Side-chain swaps in a minibinder against NEURL4

Our target was a stretch of human Neuralized-like protein 4, or NEURL4, with this sequence: TLEFLENHGKNILLSNGNRTATRVASYNQGIVVINQPLVPQLLVQVRIDFLNRQWTSSLVLGVITCAPERLNFPASACALKRAAWLLRGRGVFHNGLKICEKFGPNLDTCPEGTILGLRLDSSGGLHLHVNGVDQGVAVPDVPQPCHALVDLYGQCEQVTIVNP

We began with a helical minibinder of 98 residues: DELEEKIREIILRAMELVRKGELEEALELIVEAIRLAVENKDKELLVQAIWLIAYIARKLGDPELLEKVLELAEEAYELTEDPDIKYYIARLEKALEE

Predicted starting complex, target first:
Amino acid sequence: TLEFLENHGKNILLSNGNRTATRVASYNQGIVVINQPLVPQLLVQVRIDFLNRQWTSSLVLGVITCAPERLNFPASACALKRAAWLLRGRGVFHNGLKICEKFGPNLDTCPEGTILGLRLDSSGGLHLHVNGVDQGVAVPDVPQPCHALVDLYGQCEQVTIVNP
Amino acid sequence: DELEEKIREIILRAMELVRKGELEEALELIVEAIRLAVENKDKELLVQAIWLIAYIARKLGDPELLEKVLELAEEAYELTEDPDIKYYIARLEKALEE
Repeated sequence: TLEFLENHGKNILLSNGNRTATRVASYNQGIVVINQPLVPQLLVQVRIDFLNRQWTSSLVLGVITCAPERLNFPASACALKRAAWLLRGRGVFHNGLKICEKFGPNLDTCPEGTILGLRLDSSGGLHLHVNGVDQGVAVPDVPQPCHALVDLYGQCEQVTIVNP
Repeated sequence: DELEEKIREIILRAMELVRKGELEEALELIVEAIRLAVENKDKELLVQAIWLIAYIARKLGDPELLEKVLELAEEAYELTEDPDIKYYIARLEKALEE
């Protein structure tokens, strides 16, 4: 069963059998990680439940390629300088460095109710899904094992793991 | 840092070419990026460039290129100690067995 790991950002409260993450303070310290590594055939999906539009930036979505259970998370996912492949705004980032200017929709403008999904293809490519629609390969080859990560940053105050 | 920004720009352009299927042109750029990252001692950009050149080499499938890139990746691992590079090395080794 997919759940968020108990090791998470300081401002996160887990609920709903650890399938819902809420950022209960500030704008950061909101990193959560899915408990199972991505494998071909596994689609990890989260629904954006609550947004606070006073912030300009919103959630970050991606993967980490290091063991997540004892990782010390920075205040935001964008500060990860190793083992991180992230989608932020319209950009794709590897270890904090941009590798694509424009991929898929702008995450900063996704409304409440949007379902965002991540999966690996058979070649190791990381795909983004938006409301069930495959947006294509964000990263052509991601080291494995890797875990899905969500940073409830800025606008994003709650996400829930949902089944495909 | 002006050289760091140049390296980042080169890698971004190489990735755009990869997305268009222009692998040989992307390879030329990423080789330049690696050379500059080593010269500038920029370990983070070196890791990123090694990821991309390893991917390009596997897609092109040329054994001579794969061997050269494997050597580069092994040297980059010694410089950076980034565990992701060991993953790239394993993928390159598997490609050479084919």

The site combined target strands bearing Trp85, His94 and Leu97 through Cys100 with loops bearing Lys81, Arg82 and Val139 through Gln144. The binder faced it with helices 1, 3 and 5. All structures and binding outcomes here were computed, and none was measured in a lab. Each mutant was built on the best design so far, which I'll call the parent.

We first swapped binder lysine 94 to arginine, and predicted engagement with the target held steady. Neither side chain made a lasting target contact from this spot on helix 5, so there was probably little to change. The parent stayed.

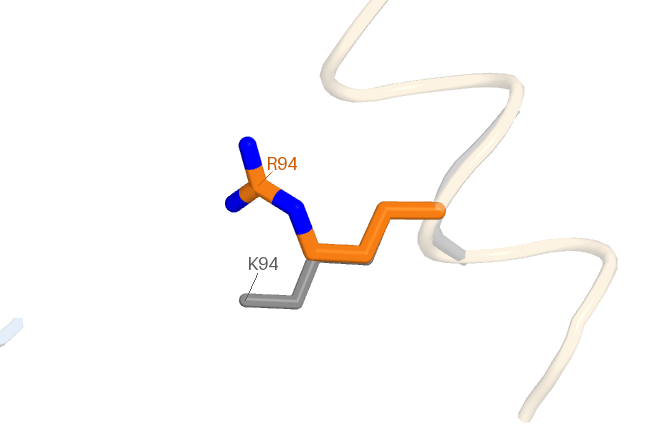
Lysine 94 to arginine, old side chain gray and new orange, with no target residue (blue in other close-ups) near enough to draw. Here and below, any dashes link polar atoms that lie close in one sampled model; the description keeps to bonds found in a majority of the models.

With threonine 80 changed to aspartate, the target was predicted to be engaged about as well as by the parent. On helix 4, a backbone hydrogen bond to target Arg82 gave way to a salt bridge with the same residue, perhaps an even trade. Threonine remained.

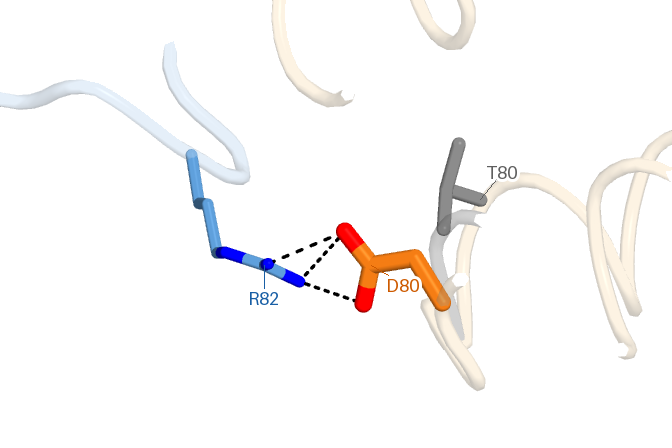
Threonine 80 to aspartate, beside target Arg82.

The next mutant combined aspartate 82 to tyrosine, tyrosine 88 to leucine and arginine 91 to asparagine. The computed verdict was strongly destabilizing for binding, and it was dropped. In the parent, binder Asp82 and Arg91 formed salt bridges with target Arg82 and Asp141, respectively, while binder Tyr88 lay against target Pro143. Losing those charge pairs plausibly hurt, but the mutant could not be placed reliably, and no swap could be singled out.

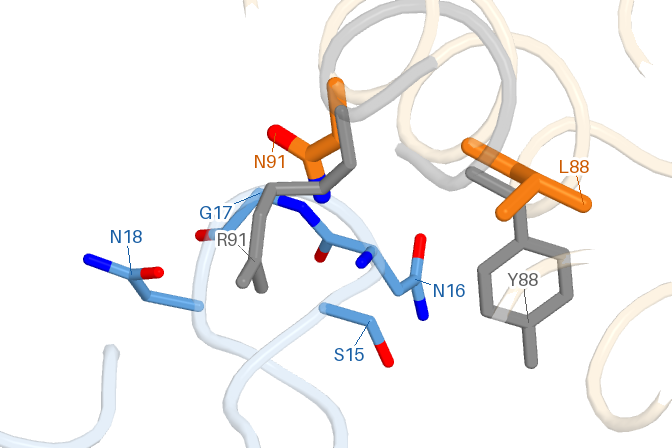
Arginine 91 to asparagine and tyrosine 88 to leucine, with the old binder overlaid on the new pose near target Ser15 through Asn18.

Glutamate 44 to glutamine was a probable improvement, and it became the parent. On helix 3, glutamate had only grazed target Lys81 and Leu97, whereas glutamine settled against Lys81. Closer packing may have helped, though the contacts did not explain why an amide should beat an acid beside lysine.

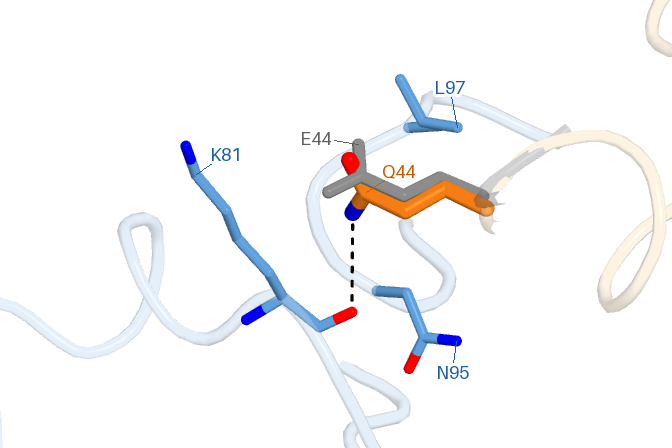
Glutamate 44 to glutamine, with target Lys81, Asn95 and Leu97.

Then came leucine 12 to tryptophan, arginine 19 to methionine and tyrosine 88 to isoleucine. Predicted engagement faded sharply, so the parent stayed. Binder Leu12 had rested on target Lys98, Ile99 and Glu101, and binder Arg19 had hydrogen-bonded to the backbone of target Val137 and Ala138. No trustworthy pose emerged. Tryptophan may have been too bulky, methionine could not donate those bonds, and once again the ring against target Pro143 was gone.

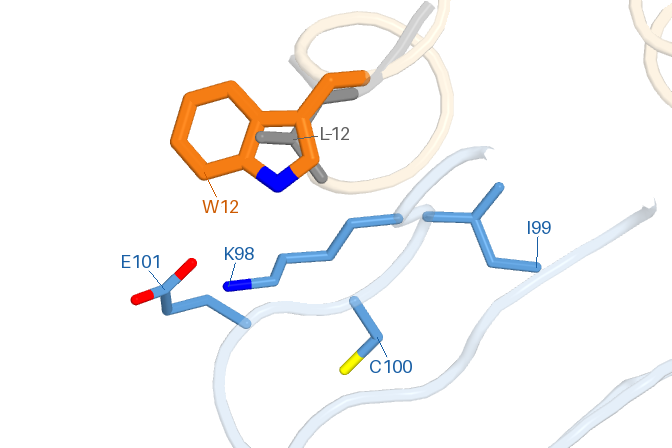
Leucine 12 to tryptophan, with target Lys98 through Glu101.

With methionine 15 to leucine, glutamine 44 back to glutamate and glutamine 48 to threonine, modelled binding was better than the parent's, and all three carried forward. Binder residue 15 shifted from target Pro140 to Ile99, while residue 44 stayed against target Lys81. Binder Gln48 had hydrogen-bonded to the backbone of target His94; threonine bonded to the histidine's side chain and leaned on target Leu97. A hydroxyl and a methyl could suit that mixed surface, although this mutant alone could not assign credit.

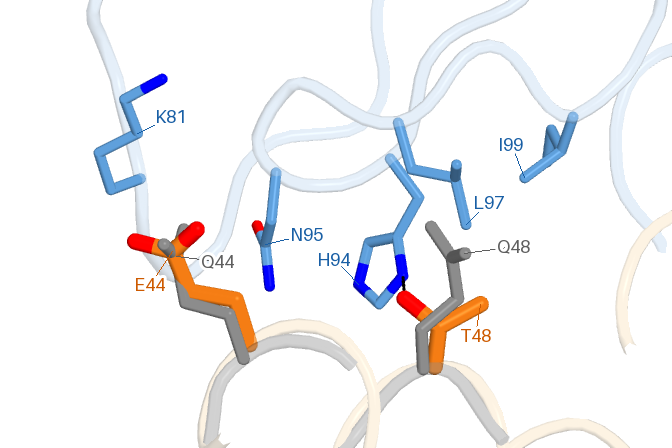
Glutamine 48 to threonine and glutamine 44 to glutamate, with target Lys81, His94 and Leu97.

For leucine 15 to isoleucine, the computed verdict was slightly stabilizing, making this the parent. Both isomers touched target Ile99, and binder Arg19 and Trp51 lost hydrogen bonds to the target backbone, so the contacts left the small gain unexplained.

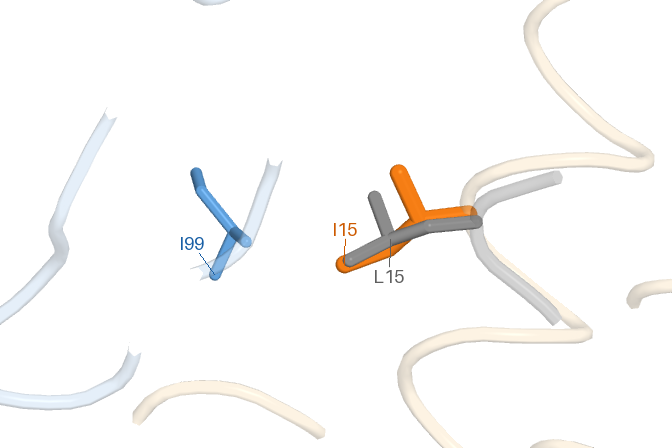
Leucine 15 to isoleucine, beside target Ile99.

Arginine 8 to glutamine with arginine 19 to methionine was a probable wash and was not kept. Binder Gln8 lay on target Leu97 as arginine had, while binder Met19 gave up a hydrogen bond to the backbone of target Ala138. Neither positive charge on helix 1 seemed essential.

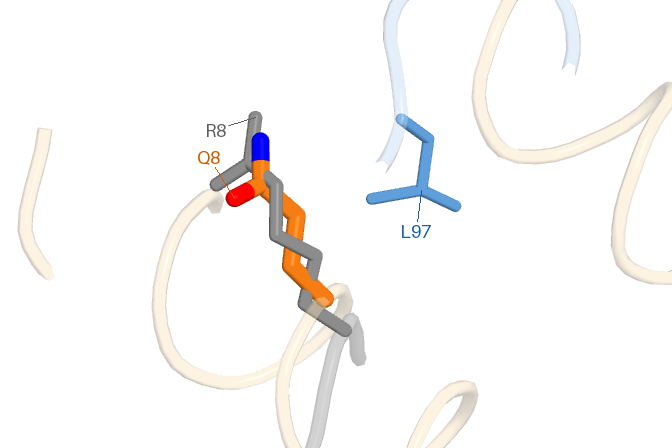
Arginine 8 to glutamine, beside target Leu97.

After leucine 12 to isoleucine and isoleucine 15 to methionine, engagement likely remained steady. Both positions still covered target Ile99 with hydrophobic side chains, which may be why, even though binder Ile12 also reached target Lys98. We kept the parent.

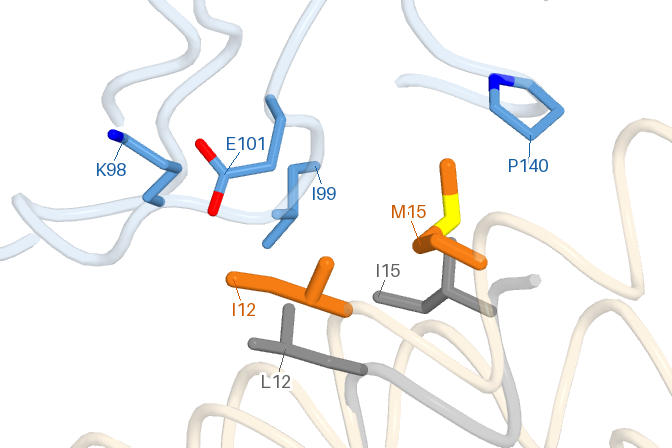
Leucine 12 to isoleucine and isoleucine 15 to methionine, with target Lys98, Ile99, Glu101 and Pro140.

Pairing isoleucine 15 to methionine with proline 83 to aspartate gave predicted binding on a par with the parent, which stayed. Methionine extended beyond target Ile99 to Pro140. Proline had merely brushed target Arg82, and aspartate found no stable partner, suggesting that a nearby opposite charge was not enough.

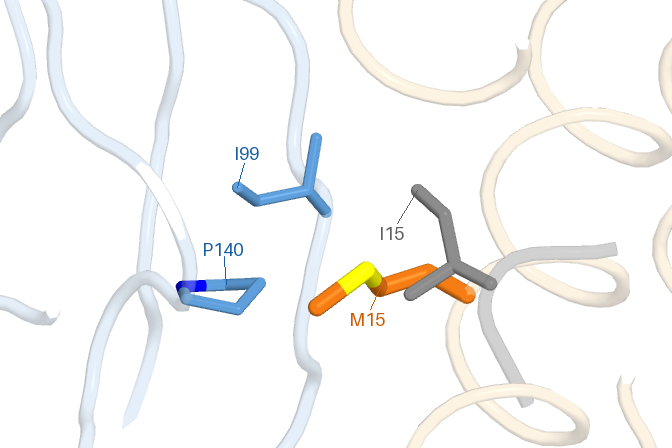
Isoleucine 15 to methionine, with target Ile99 and Pro140.

Another mutant joined glutamate 44 to glutamine with proline 83 to aspartate. The prediction was neutral for binding, and neither was retained. Binder Gln44 pressed against target Lys81 and hydrogen-bonded to the backbone of target Asn95, while binder Asp83 again lacked a partner. Glutamine's earlier advantage may have depended on its surroundings, or been offset by the aspartate.

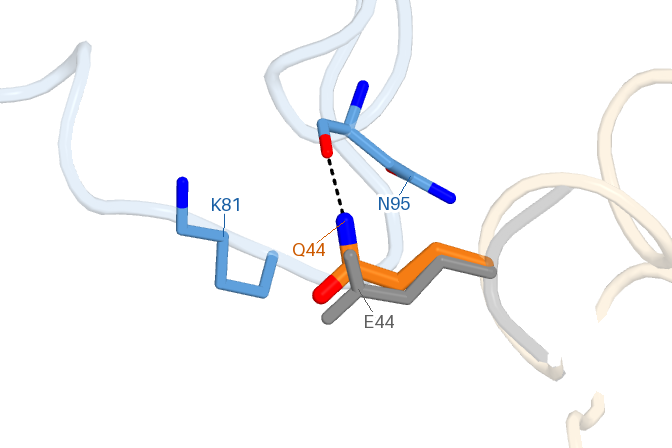
Glutamate 44 to glutamine, with target Lys81 and Asn95.

Leucine 12 to phenylalanine with isoleucine 15 to methionine was a probable, slight improvement, and became the parent. Where leucine had touched only target Ile99, phenylalanine spread across Lys98 through Glu101, and methionine added target Pro140. Broader coverage by helix 1 plausibly accounted for the gain.

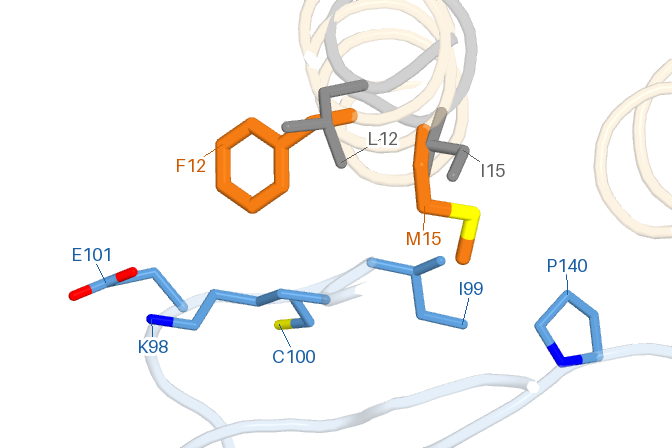
Leucine 12 to phenylalanine and isoleucine 15 to methionine, with target Lys98 through Glu101 and Pro140.

With phenylalanine 12 back to leucine and lysine 94 to arginine, expected engagement hardly moved, and the parent stayed. Leucine lost target Lys98 but held Ile99 through Glu101, and binder Arg94 had no persistent contact. Any advantage from the ring therefore seemed small.

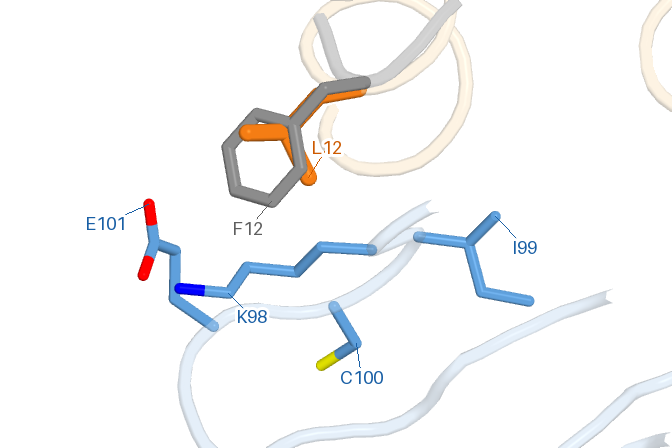
Phenylalanine 12 to leucine, with target Lys98 through Glu101.

With tyrosine 88 swapped to tryptophan, the target was predicted to be held about as well as by the parent, so tyrosine remained. The larger ring kept target Pro143, reached target Trp85 and hydrogen-bonded to the backbone of target Asp141. However, binder Trp51 and Tyr55 lost their own contacts with Asp141, perhaps cancelling the benefit.

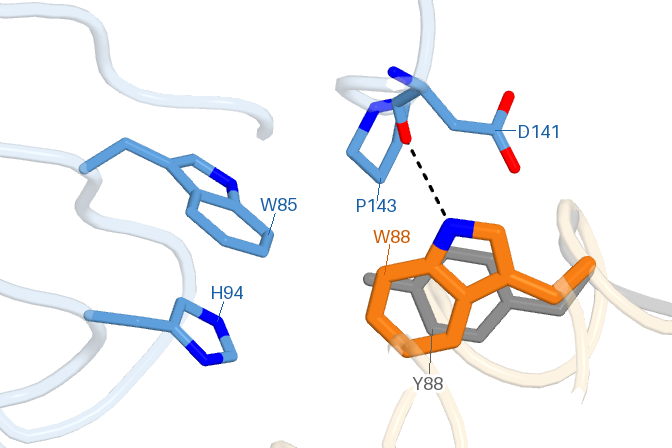
Tyrosine 88 to tryptophan, with target Trp85, His94, Asp141 and Pro143.

The best design overall differed from the start only by leucine 12 to phenylalanine and glutamine 48 to threonine, yet was predicted to bind far better: DELEEKIREIIFRAMELVRKGELEEALELIVEAIRLAVENKDKELLVTAIWLIAYIARKLGDPELLEKVLELAEEAYELTEDPDIKYYIARLEKALEE

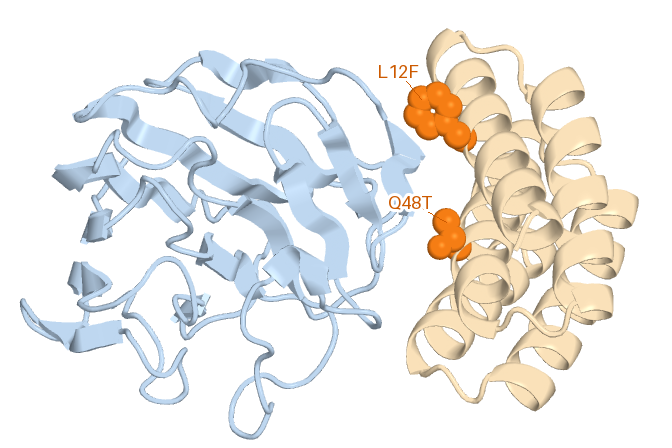
The final complex, target pale blue and binder pale orange, with the changed side chains, Phe12 and Thr48, as orange spheres.

So what did this target want? Along its strands, the predictions favored threonine at binder position 48, bonding to target His94 beside Leu97. Threonine probably supplied much of the gain, since the mutant differing from the start only by Thr48 and the seemingly neutral Arg94 roughly matched the best. They also favored hydrophobic side chains at binder positions 12 and 15 over target Ile99, with only mild preferences among those that fitted.

Toward the loops, the favored designs kept binder Trp51 against target Trp85, Ile99, Val139 and Pro140, binder Tyr55 on Pro140, and aromatic rings at binder positions 87 and 88 on target Pro143. Binder Arg58 and Arg91 paired with target Asp141, and binder Asp82 with target Arg82, though several of these binder positions were never varied. The predictions argued against stripping those charges, putting an aliphatic residue at 88 or placing tryptophan at 12, with the caution that each was tried only alongside other swaps.